Scientist: How does an antibody grip a surface where long, positively charged side chains sit beside exposed backbone and a few aromatic rings? That is the problem at this site on TDRD12, a putative ATP-dependent RNA helicase from Bombyx mori.

The target sequence is: LSKPKICWSQNKNTVKLKILIAGIEDYKLKIEDRAVAFSANHCDVEYGFKLELYGVVDVNKSRHSNKGQYVLVTMTKLMCRNWLALT

The starting antibody Fv is: VH: QVQLVQSGAEVKKPGASVKVSCKAFGYTFTGHYMHWVRQAPGQGLEWVGHINPNEGYTKYAQKFQGRVTMTRDTSISTAYMELSRLRSDDTAVYYCARWEEDWDFGAFDVWGQGTMVTVSS VL: DIQMTQSPSSVSASVGDRVTIACRASQDISSELNWYQQRPGKAPQLLIYASSSLQSGVPSRFSGSGSGTDFTLTINSLQPEDFATYYCQQTDSAPYTFGGGTKLEIK

Colleague: Every structure and binding change here comes from a model's prediction of the interface, not from measurement. Antibody residues carry HC or LC for heavy or light chain, and unprefixed residues belong to the target. Numbering is sequential along each chain.

Scientist: What does LC S93I do, in the third light-chain loop?

Colleague: The serine only grazes S65 and N66. Isoleucine is predicted to weaken binding, so the starting design remains the current lead. No reliable pose emerges to explain why.

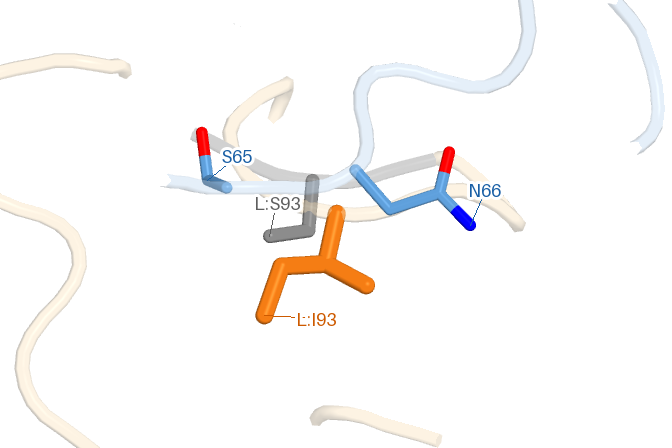
LC S93I is shown near S65 and N66, with the old side chain gray, the new one orange and target residues blue. Throughout, dashed lines are the polar contacts of just the one model drawn; only those that persist from model to model count as bonds in the text.

Scientist: And LC S93Y, putting a ring there?

Colleague: It replaces the same faint contact with S65 and N66, and predicted affinity falls. The model cannot place this mutant with confidence either, so the cause is unclear and serine stays.

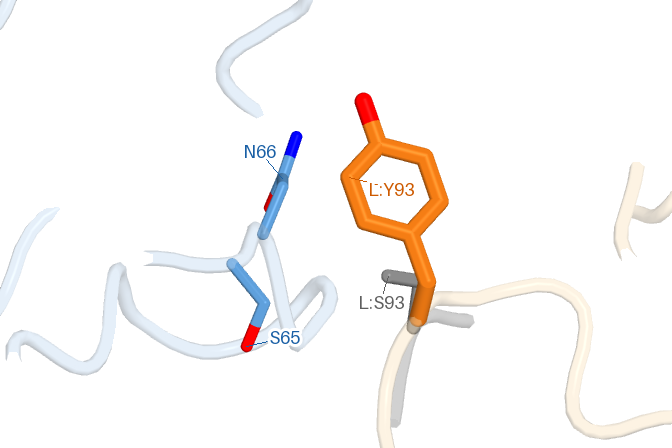
LC S93Y is shown beside target S65 and N66.

Scientist: What about the neighbor, LC A94N?

Colleague: The alanine's backbone hydrogen-bonds to the backbone of N66. Predicted binding is about the same, and the substitution is left out. Asparagine keeps that bond and rests against G68, while HC D104 reaches L72. A main-chain bond can survive a change of side chain, which may explain the tolerance.

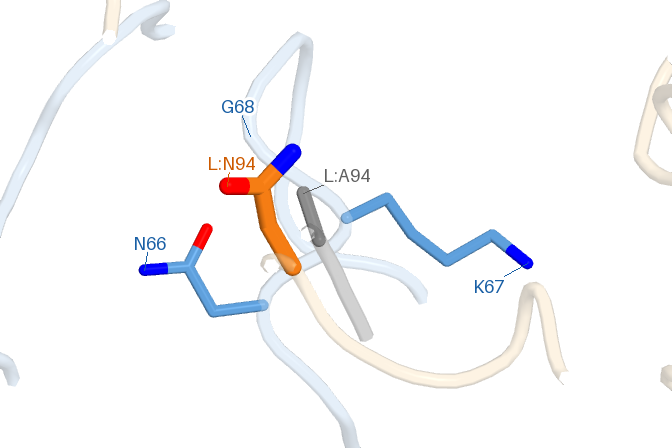
LC A94N appears with target N66, K67 and G68.

Scientist: How does LC S93W fare?

Colleague: Again the serine offers only a brush with S65 and N66. Predicted affinity rises, and this mutant becomes the current lead. Tryptophan lies against both residues and Y27. Hydrogen bonds also appear from LC D92 to S65 and, involving backbone, from HC W103 to Y70 and HC D104 to K67. Since isoleucine and tyrosine both fare worse, the indole's particular shape and reach probably matter more than greasiness or aromaticity alone.

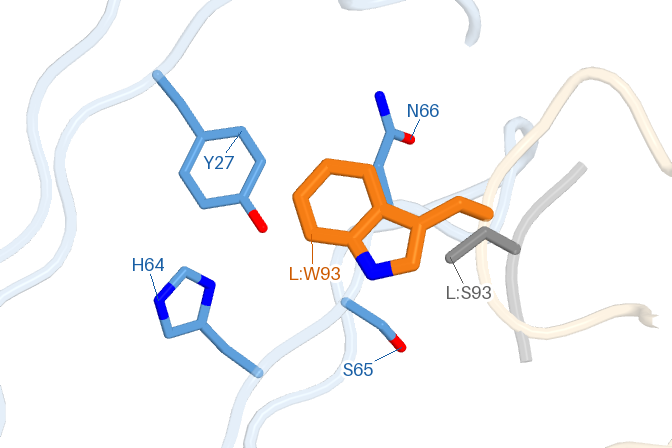
LC S93W is drawn among target Y27, H64, S65 and N66.

Scientist: Suppose LC E32Y and LC T91Y come together?

Colleague: Both positions meet K67, the first-loop glutamate through a salt bridge and the threonine through a backbone hydrogen bond. The pair is predicted to strengthen binding greatly, and both join the current lead. LC Y32 now lies against K67, LC Y91 keeps the backbone bond, and LC D92 takes up the salt bridge. HC E101 loses its bridge to K18, and HC D104 its bond to K67. A ring covering the lysine's hydrocarbon stem while an acid meets its charge may suit this spot, but neither substitution can be credited alone.

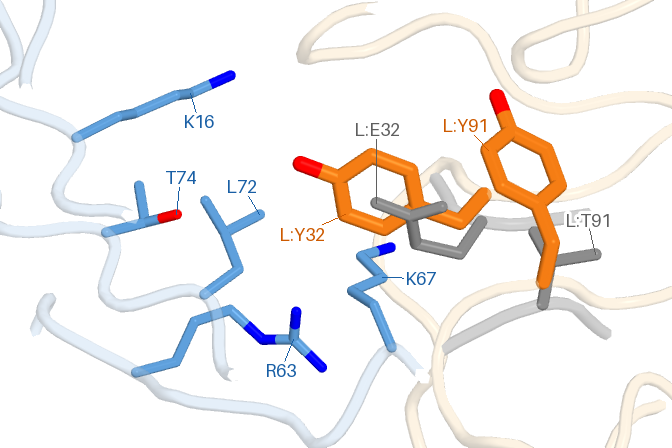
LC E32Y and LC T91Y are shown with target K16, R63, K67, L72 and T74.

Scientist: What happens with LC D92S?

Colleague: The aspartate pairs with the charges of R63 and K67 and hydrogen-bonds to S65. Predicted affinity falls sharply, so aspartate is retained. The mutant has no trustworthy pose, but removing a negative charge from between two basic residues is a plausible cause.

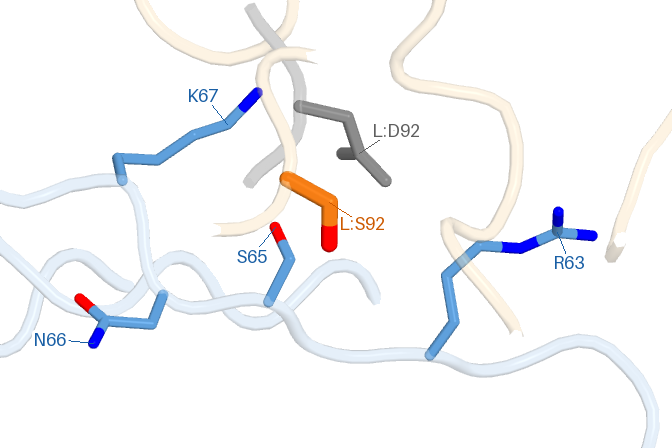
LC D92S appears alongside target R63, S65, N66 and K67.

Scientist: And HC H50Y combined with LC D28W?

Colleague: The histidine, in the second heavy-chain loop, has no consistent target contact in the current lead. The aspartate, in the first light-chain loop, makes a backbone hydrogen bond to R63. Predicted affinity hardly moves, and neither is carried forward. HC Y50 bonds to the G68 backbone, LC W28 keeps its bond and leans on R63, and HC Y57 meets A22 and G23. Salt bridges from HC K59 to E25 and LC D92 to K67 disappear, perhaps cancelling those gains.

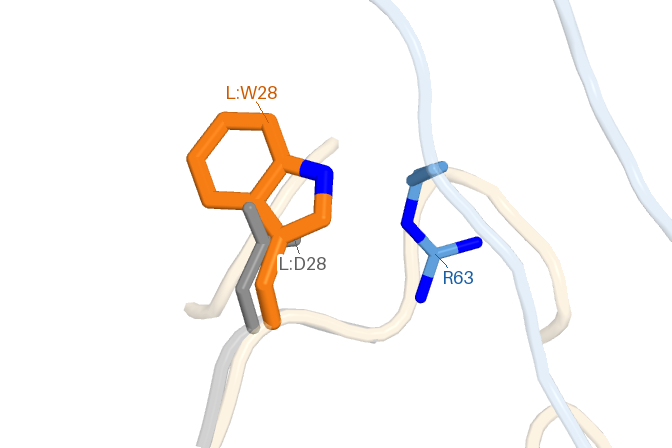
LC D28W is shown next to target R63.

Scientist: In the third heavy-chain loop, what do HC E101F and HC W103I do?

Colleague: The glutamate touches and hydrogen-bonds to Y70. The tryptophan spreads over the strand residues C7, W8, S9, K16, K18 and L72. Together the substitutions are predicted to weaken binding severely, and both are dropped. No dependable pose results. Isoleucine probably cannot cover so broad a surface, and phenylalanine's side chain cannot make that hydrogen bond, though their separate costs are unknown.

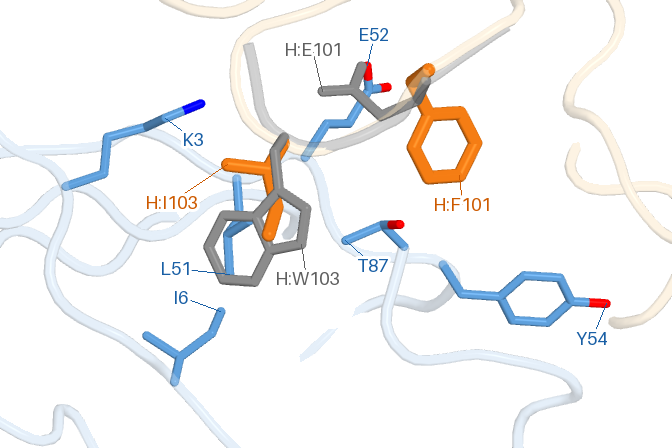
HC W103I and HC E101F are shown with target K3, I6, L51, E52, Y54 and T87, the old binder overlaid on the new pose.

Scientist: What about HC Y33E, in the first heavy-chain loop?

Colleague: The tyrosine rests on Q69. Predicted affinity falls, leaving the current lead unchanged. The antibody docks differently, with the glutamate forming a salt bridge to R63. The ring may help hold the original arrangement, and a new charge pair apparently does not make up for it.

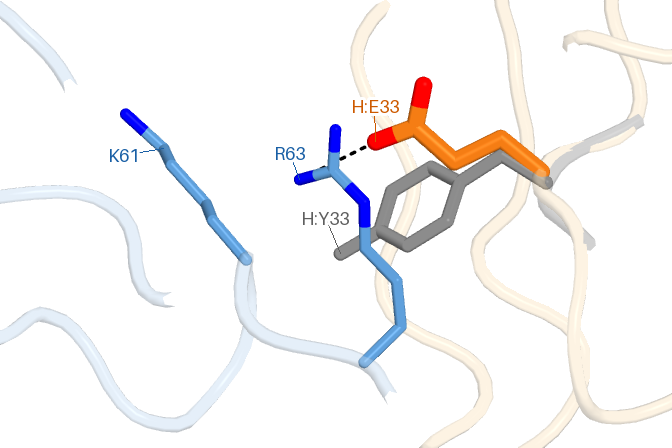
HC Y33E appears near target K61 and R63, with the old binder superimposed on the new pose.

Scientist: And HC E101A by itself?

Colleague: That removes the side chain that touches and hydrogen-bonds to Y70. A steep fall in predicted affinity follows, so glutamate stays. The pose changes, placing alanine against E52. This single substitution suggests that the Y70 contact helps position the loop.

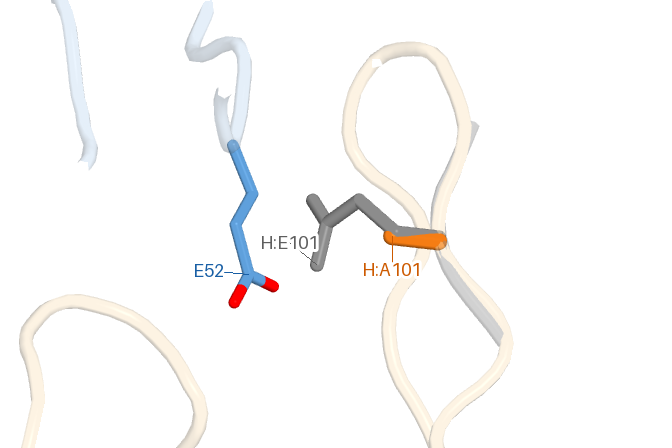
HC E101A is drawn with target E52, the old binder laid over the new pose.

Scientist: What comes of HC H50W with LC A94F?

Colleague: The histidine has no stable partner on the target, and the alanine has its main-chain bond to N66. Predicted affinity rises greatly, making this mutant the current lead. HC W50 covers G68 and Q69, while LC F94 keeps the bond and also meets G68. HC Y57 gains contact with A22 and HC K59 with G23, although LC D92 loses its bridge to K67. Glycine leaves the backbone exposed, so flat rings can plausibly close in from both chains. How the benefit divides between them is unresolved.

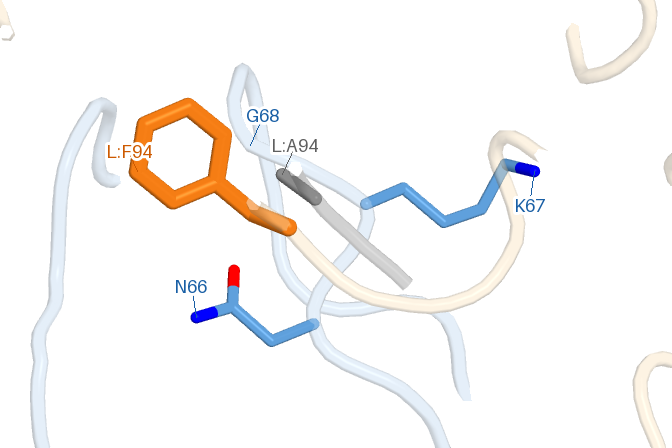
LC A94F is shown against target N66, K67 and G68.

Scientist: How does LC Y91Q compare?

Colleague: The tyrosine lies against K67 and makes a backbone hydrogen bond to it. Predicted binding is essentially unchanged, so tyrosine is kept. Glutamine preserves that bond and adds another to K67. Elsewhere contacts are traded, with HC W50 moving from G68 and Q69 to G23. Threonine, tyrosine and glutamine all make the backbone bond, which may matter more here than a ring.

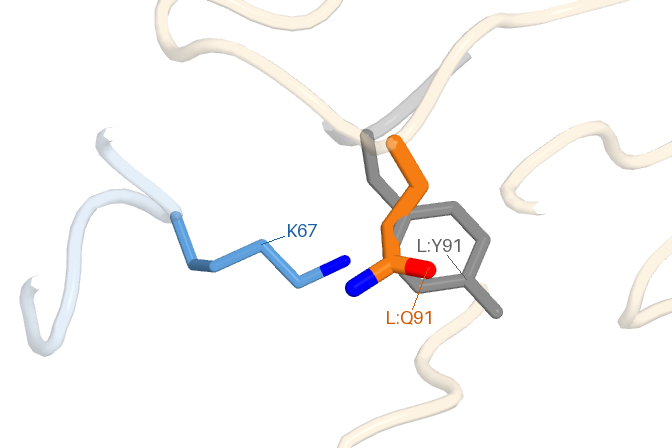
LC Y91Q appears beside target K67.

Scientist: What about LC Y32E together with LC F94H?

Colleague: The tyrosine contacts K67 and L72, and the phenylalanine sits on G68 while bonding to the N66 backbone. This pair is predicted to weaken binding and is set aside. Glutamate restores its salt bridge to K67, and HC E101 regains its own to K18. Histidine keeps the backbone bond and touches K67 and G68, but HC W50 leaves G68 and Q69 for G23. The charge pairs may not repay the loss of hydrophobic rings, though either substitution could be responsible.

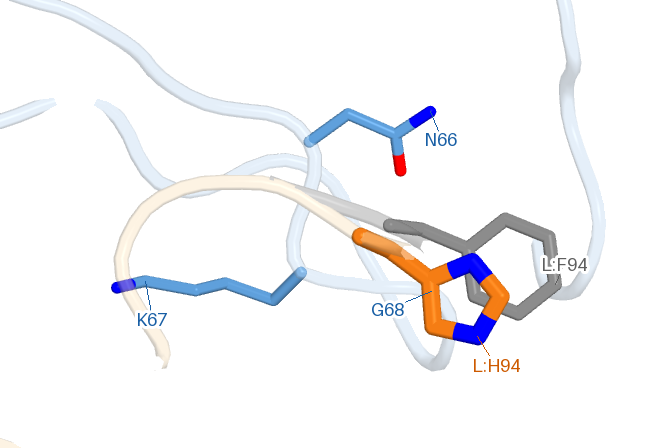
LC F94H is drawn with target N66, K67 and G68.

Scientist: And HC Y33D with HC Y57M?

Colleague: HC Y33 rests on Q69, while HC Y57, in the second loop, lies over A22 and G23 and hydrogen-bonds to the A22 backbone. Predicted affinity falls a long way, so both tyrosines stay. In the altered pose, aspartate only skims R63 and H64, and methionine scarcely reaches V59 and N60. The rings probably help seat the heavy chain on these target loops, but their effects are not separated here.

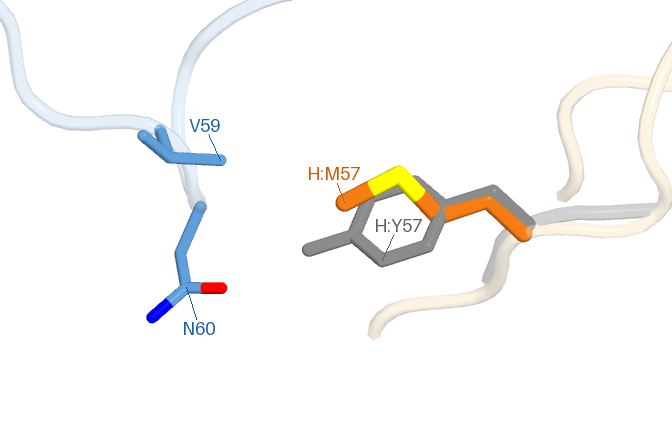
HC Y57M is shown near target V59 and N60, with the old binder overlaid on the new pose.

Scientist: Which design ranks highest overall?

Colleague: The one carrying HC H50W with LC E32Y, LC T91Y, LC S93W and LC A94F. It is predicted to bind far more strongly than the start, and its interface is modelled with confidence.

Its sequence is: VH: QVQLVQSGAEVKKPGASVKVSCKAFGYTFTGHYMHWVRQAPGQGLEWVGWINPNEGYTKYAQKFQGRVTMTRDTSISTAYMELSRLRSDDTAVYYCARWEEDWDFGAFDVWGQGTMVTVSS VL: DIQMTQSPSSVSASVGDRVTIACRASQDISSYLNWYQQRPGKAPQLLIYASSSLQSGVPSRFSGSGSGTDFTLTINSLQPEDFATYYCQQYDWFPYTFGGGTKLEIK

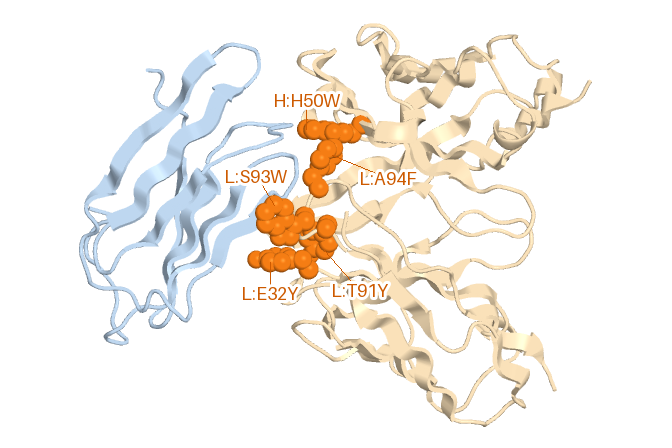
The whole final complex is shown with the target pale blue, the binder pale orange and side chains that differ from the start as orange spheres.

Scientist: So what does this target want from a binder?

Colleague: The predictions favor aromatic cover around the stretch from S65 to Q69. That means tryptophan at LC 93, reaching Y27, and, on evidence from paired substitutions, tyrosine at LC 32 against K67, with phenylalanine at LC 94 and tryptophan at HC 50 around G68. They also favor keeping HC W103 across the strands and the tyrosines at HC 33 and HC 57 on the loops. Acids are preferred at LC 92, facing R63 and S65, and at HC 101, facing Y70. LC 91 is more forgiving, accepting tyrosine or glutamine with its backbone bond intact.

The predictions discourage trimming those acids, putting isoleucine or tyrosine at LC 93, or trading contacting rings for acids merely because the site is rich in lysine and arginine.